How does a binder grip a surface where greasy aromatic rings lie beside charged glutamates and small polar threonines? It has to cover the rings without leaving the polar groups short of water or a hydrogen-bond partner. That is the problem posed by this largely helical site on a conjugal transfer protein from Bacillota.

Target sequence: MTKTASNGTVDSDTVQEVTEFLETFFTFYPTAPDKELAYYVKDNALPPIRRNYIFSELINPVFQKSGHQLQVWISVKYRDETTKGEQISQYVLTLEKDMNWMIVQ

Starting nanobody: QVQLVESGGGLVQAGGSLRLSCAASGYTGSILAMGWFRQAPGKEREGVAAMFTTTGYKLYADSVKGRFTISRDKGKNTVYLQMDSLKPEDTATYYCAASGGLFFAGDDAQWGQGTQVTVSS

Predicted structure:
């Protein structure tokens, strides 16, 4: 996956904090009910998937600041516990921070 | 089995501050998140704040953002909730919770006994 160059400087503290948010979110996303997802995702911006997946790693995250929002291109590697194979899913996310990071699109 | 002991509750005027603490003991190796819930009389228990042990990420309910801060002691299984700018609607029993999975909606959280926080107008 080819990274997109940033259109503005995203500082290392922001990259670290967002990485922690995304790792936390994708750990729980495959199995989380709507009540849990509401702490991470605004207005059902990202639907639940409810799959027997175990989060493994984020792959090649690219961050682009756009006003007060952060756009993220990532691939997420899961282990599929049904097939014991690997699953890689691609996401384009828009994030905002208001004390918590939230996926808004 | 994990044992959780809360402290720091009390009576405070609106606009005041309190600091809650929660010490975890027993078998703590499977804890993925620690944090706080609260319950006012006649209301459902609600999540307040969580801290995730592997990433260090912190998460807050909308009702407390900007006023409450969760933190932990380095090298200990003790978490704190600093509560600033307290309002009468923050009056509740505050419970420490620890979870090996989902924090806010999970069924497997371990709970403390609770500590009362009362905010007078």
């Amino acid at each position: 996956m080819t990274k997109t160059a940033s259109n503005g400087t995203v500082d290392s503290d922001t990259v670290q904090e967002v990485t922690e948010f995304l790792e936390t979110f994708f750990t729980f996303y495959p199995t989380a009910p709507d009540k849990e997802l509401a702490y991470y995702v605004k207005d059902n911006a990202l639907p639940p998937i409810r799959r027997n997946y175990i989060f493994s790693e984020l792959i090649n995250p690219v961050f682009q600041k756009s006003g007060h929002q952060l756009q993220v291109w990532i691939s997420v590697k899961y282990r599929d516990e049904t097939t014991k194979g690997e699953q890689i899913s691609q996401y384009v996310l828009t994030l905002e921070k208001d004390m918590n990071w939230m996926i808004v699109q | 089995q994990v044992q959780l002991v809360e402290s720091g509750g009390g009576l405070v005027q609106a606009g005041g501050s309190l600091r809650l603490s929660c010490a975890a003991s027993g078998y703590t190796g499977s804890i993925l998140a620690m944090g706080w819930f609260r319950q006012a009389p006649g209301k459902e228990r609600e999540g307040v704040a969580a801290m995730f042990t592997t990433t260090g990420y912190k998460l807050y309910a909308d009702s407390v953002k900007g006023r409450f801060t969760i933190s932990r002691d380095k090298g200990k299984n003790t978490v704190y909730l600093q509560m600033d700018s307290l309002k009468p609607e923050d009056t509740a029993t505050y419970y420490c919770a620890a979870s090996g999975g989902l924090f806010f909606a999970g069924d497997d959280a371990q709970w403390g006994q609770g500590t009362q926080v009362t905010v007078s107008s």

Residues are numbered sequentially along each chain, not by an antibody scheme. Every structure here is a prediction, and every effect on binding is computed from the modelled interface rather than measured.

The starting nanobody is the first running best. Its CDR3 residue A105 rests against target P33 and E36 and hydrogen-bonds to E36 through its backbone. What does A105G do?

Result: The mutation is predicted to diminish binding. Glycine only grazes the target, and binder F103 and F104 also lose their backbone bonds to target E36. The methyl group probably helps seat the loop.

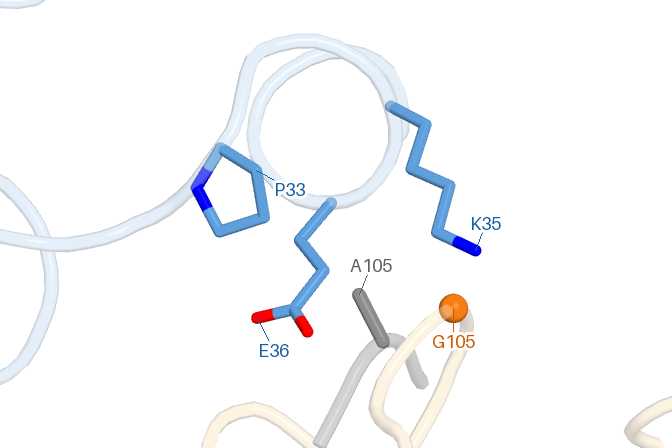
A105G beside target P33, K35 and E36, with the old side chain gray, the new one orange and target residues blue. Only one of the repeated predictions is pictured each time, with dashes for its possible hydrogen bonds; a bond that most other predictions lack is treated as absent in the text.

Next door, binder F104 lies against target E36 and Y39, its backbone bonded to E36. How does the small, polar replacement F104S fare?

Result: This is a poorer predicted binder. Serine still touches target E36 but loses the backbone bond and the Y39 contact, suggesting that the ring holds this stretch in place.

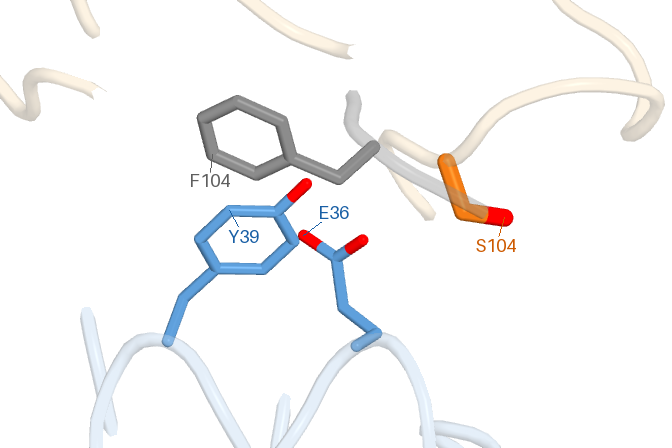
F104S beside target E36 and Y39.

In CDR2, L59 contacts target Y40 and N100. What if L59K/F104L puts a charge there and swaps the ring facing target Y39 for leucine?

Result: The pair is predicted to destabilize the complex severely. No reliable pose emerges, and this step cannot separate the two mutations.

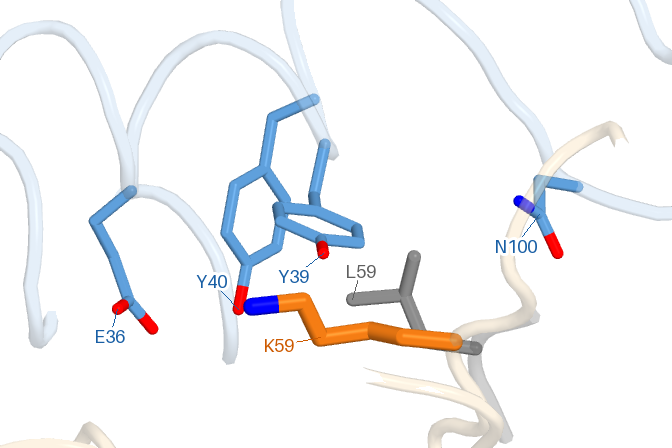
L59K, overlaid on the earlier pose, with target E36, Y39, Y40 and N100.

What about F104L alone, which keeps a hydrophobic side chain at the position facing target E36 and Y39?

Result: It is a far poorer predicted binder, again with no dependable pose. Hydrophobicity alone seems insufficient here, and the flat ring may matter.

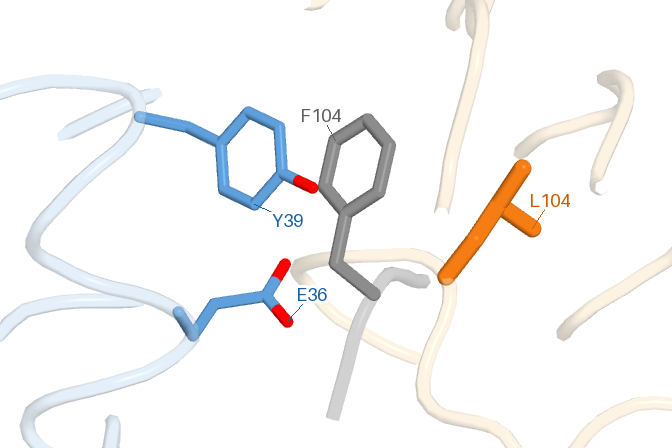
F104L, overlaid on the earlier pose, with target E36 and Y39.

CDR2 residue Y57 touches target E20, F21 and W101 and bonds to the W101 backbone, while CDR3 residue L102 touches target F28, A32 and E36. What follows from Y57L/L102R?

Result: Together they are predicted to boost binding, and both enter the running best. L57 settles against target F21 and T24. R102 keeps leucine's partners, reaches target P33 and hydrogen-bonds to target T31. Binder L32 also meets target F28, and the backbone of binder G47 bonds to target Y39. Neither mutation can claim the gain from this step alone.

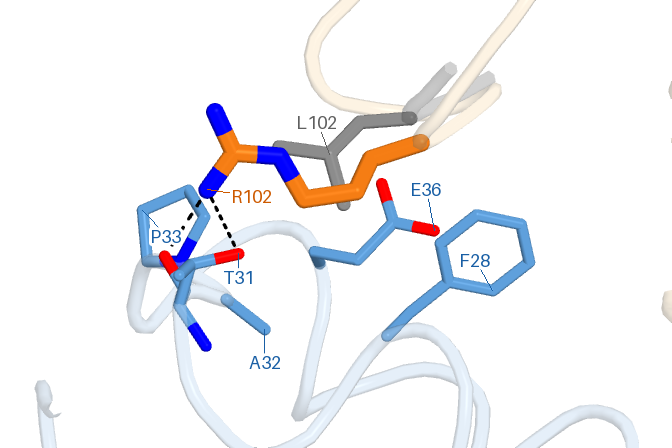
L102R among target F28, T31, A32, P33 and E36.

On this new background, how does F104W, a larger ring against target E36 and Y39, compare?

Result: It is predicted to diminish binding sharply. Tryptophan reaches target Y40, and binder R102 forms a salt bridge with target E36, but binder R102 and A105 leave target P33, and binder L32 leaves target F28. The bulk probably shifts the loop.

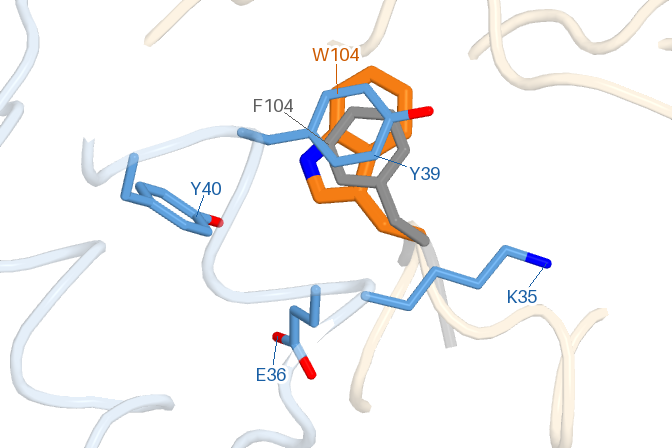
F104W with target K35, E36, Y39 and Y40.

G101 in CDR3 only brushes target F28. What happens when G101L gives it a side chain?

Result: The variant is a much poorer predicted binder. Leucine contacts target T27 and F28, yet despite some gains elsewhere, binder L32 loses F28 and binder R102 no longer nestles against target T31 and A32. The new side chain may displace its neighbors.

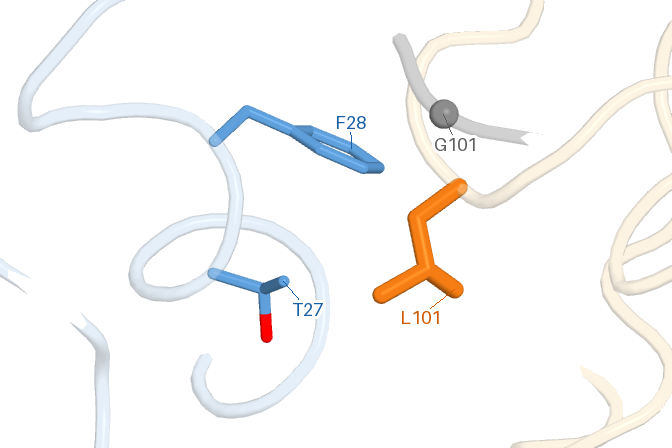
G101L beside target T27 and F28.

And what of G101M, which offers target F28 a flexible, unbranched chain from the same position?

Result: Methionine is predicted to destabilize the complex, though less drastically. It hardly reaches target F28, while binder L32 loses that ring and binder R102 loosens against target T31. Glycine's small size or backbone freedom may suit this loop.

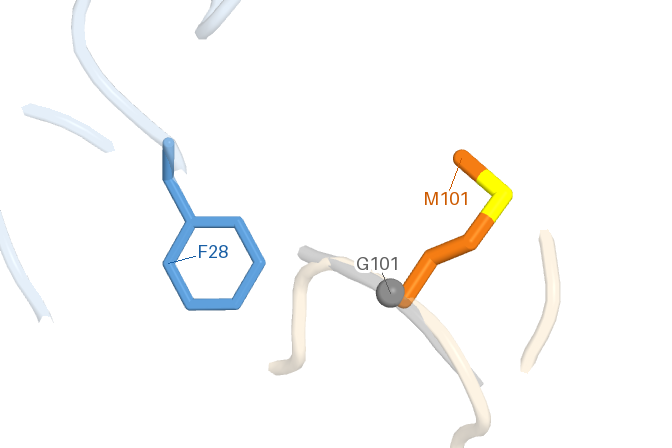
G101M beside target F28.

Binder L57 sits against target F21 and T24. What does restoring tyrosine with L57Y do while binder R102 stays?

Result: The reversal is predicted to diminish binding greatly. Tyrosine recovers its old contacts, including the bond to target W101, but the binder loses the L32 contact with target F28 and the bonds from G47 to target Y39 and from R102 to target T31. This isolates leucine's value on this background, perhaps because a smaller residue lets the whole nanobody sit better.

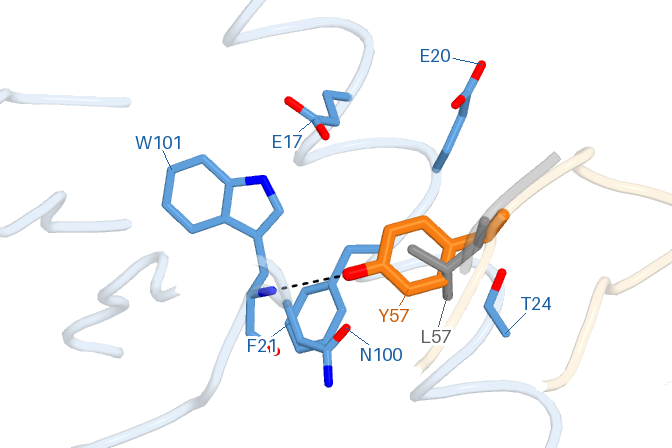
L57Y with target E20, F21, T24 and W101.

Binder L59 lies against target Y40 and N100. How does an aromatic replacement, L59Y, perform?

Result: It gives a far poorer predicted binder that cannot be placed with confidence. The ring may be too large, but there are no reliable contacts to confirm this.

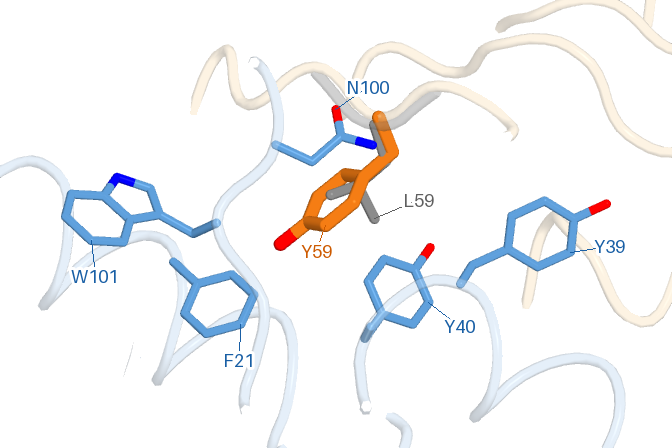
L59Y with target F21, Y39, Y40, N100 and W101.

T54 in CDR2 makes no consistent contact with the target. What comes of T54F?

Result: Phenylalanine is predicted to stabilize the complex and joins the running best. It covers target T24, T27 and F28 without costing contacts elsewhere. Threonine methyl groups and an aromatic ring plausibly give it a nonpolar shelf to lie on.

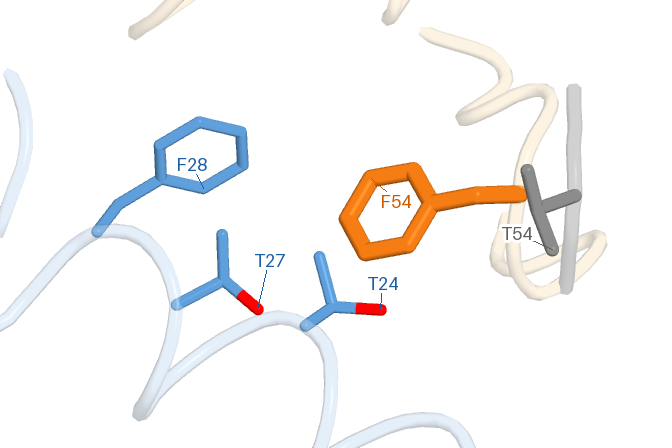
T54F beside target T24, T27 and F28.

Binder R102 spans target F28, T31, A32, P33 and E36, with hydrogen bonds to T31. What if R102A trims it to a methyl group?

Result: The trimmed design is a better predicted binder and becomes the running best. Alanine touches only target E36, and binder G47 loses its bond to target Y39, so the contacts do not explain the gain. Possibly arginine cost more to immobilize and strip of water than its bonds repaid.

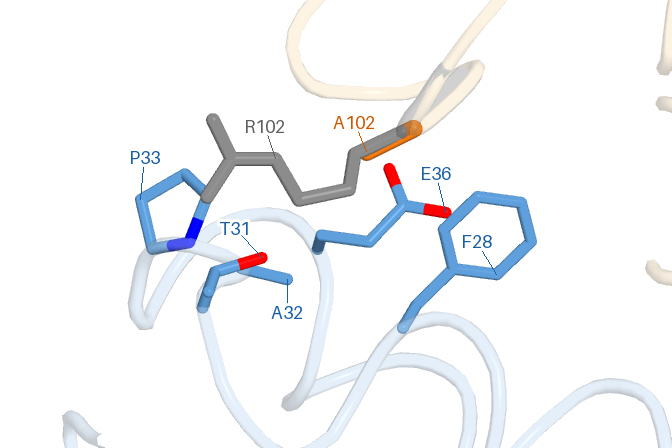
R102A among target F28, T31, A32, P33 and E36.

Binder F54 covers target T24, T27 and F28, and binder L59 meets target Y40 and N100. What is the effect of shrinking both with F54L/L59S?

Result: The mutations are predicted to destabilize the complex badly, leaving no trustworthy pose. Lost nonpolar surface is a plausible cause, but either change could be responsible.

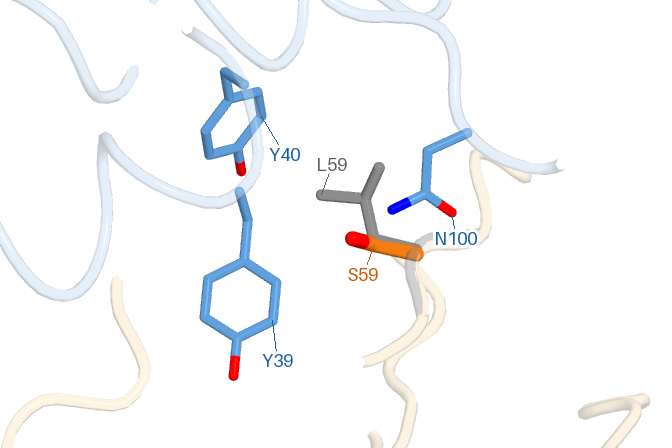
L59S, overlaid on the earlier pose, with target Y39, Y40 and N100.

F54Y/G56T adds a hydroxyl to that same ring and a side chain to CDR2 residue G56, which skims target E20. How does the site respond?

Result: This is a much poorer predicted binder. T56 hydrogen-bonds to target E20, but Y54 has no steady partner, binder T55 loses its bond to target T24, and binder L32 leaves target F28. Either mutation might have rearranged CDR2.

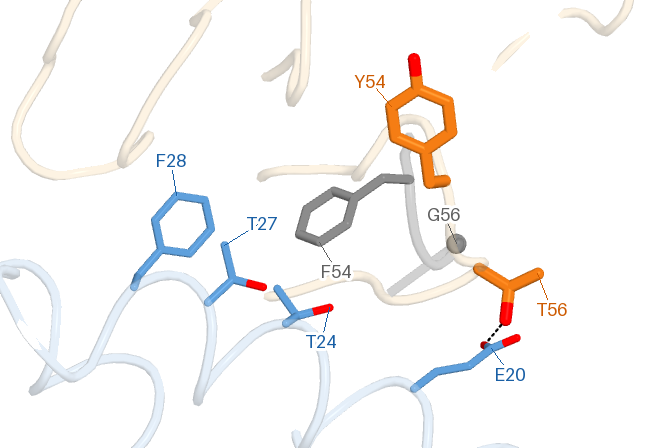
F54Y/G56T with target E20, T24, T27 and F28.

Binder G101 lies near target F28, and binder A102 touches target E36. What does G101T/A102K do, bringing a positive charge toward that glutamate?

Result: The combination is predicted to diminish binding steeply. The pose is too uncertain to show a salt bridge or to single out either mutation.

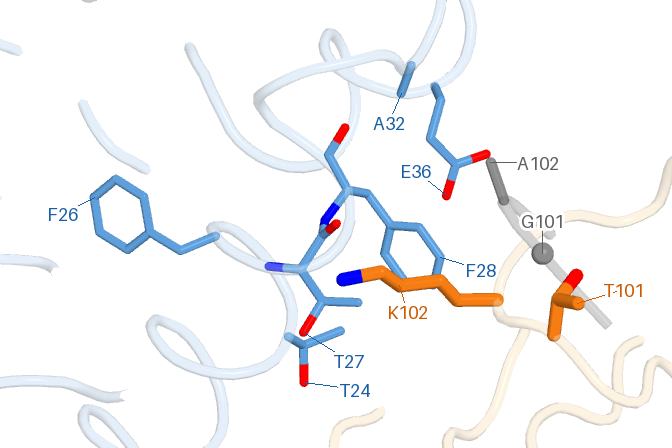
G101T/A102K, overlaid on the earlier pose, with target T27, F28, A32 and E36.

F52 in CDR2 leans on target T24 and F28. How does F52M, exchanging the ring for a flexible nonpolar chain, turn out?

Result: Methionine makes a far poorer predicted binder. It keeps target F28 but loses T24, suggesting that a broad ring is needed to bridge them.

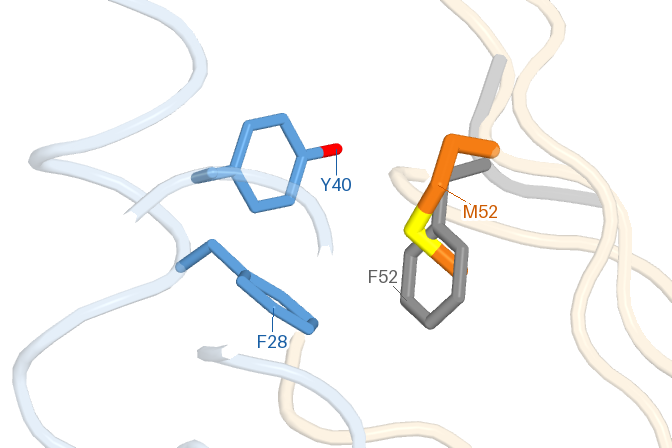
F52M with target F28 and Y40, the old binder overlaid on the new pose.

The best design overall carries T54F/Y57L/L102A relative to the start. It is a far better predicted binder than that first nanobody, and its interface is modelled with confidence.

Final sequence: QVQLVESGGGLVQAGGSLRLSCAASGYTGSILAMGWFRQAPGKEREGVAAMFTFTGLKLYADSVKGRFTISRDKGKNTVYLQMDSLKPEDTATYYCAASGGAFFAGDDAQWGQGTQVTVSS

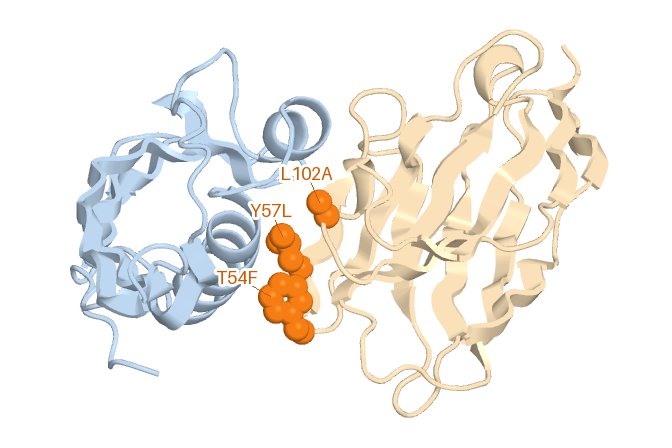
The final complex, with the target pale blue, the binder pale orange and side chains that differ from the start as orange spheres.

The predictions favor a binder that covers the target's F21, T24, T27 and F28 with nonpolar side chains: phenylalanines at 52 and 54 and leucines at 32 and 57. They also favor keeping binder L59 against target Y40 and N100. Around this core, binder T55 bonds to target T24, while framework Y60 and K65 hold the target's M99 and N100 loop.

In CDR3, the preferred design engages target E36 through the backbone of binder residues 103 to 105, with phenylalanine at 104 facing target Y39, glycine at 101 and alanines at 102 and 105. The predictions argue against bulk at 101, tyrosine at 57 or 59, glycine at 105, and replacing the rings at 52 or 104. They also discourage chasing an extra hydrogen bond or salt bridge at the expense of the surrounding fit.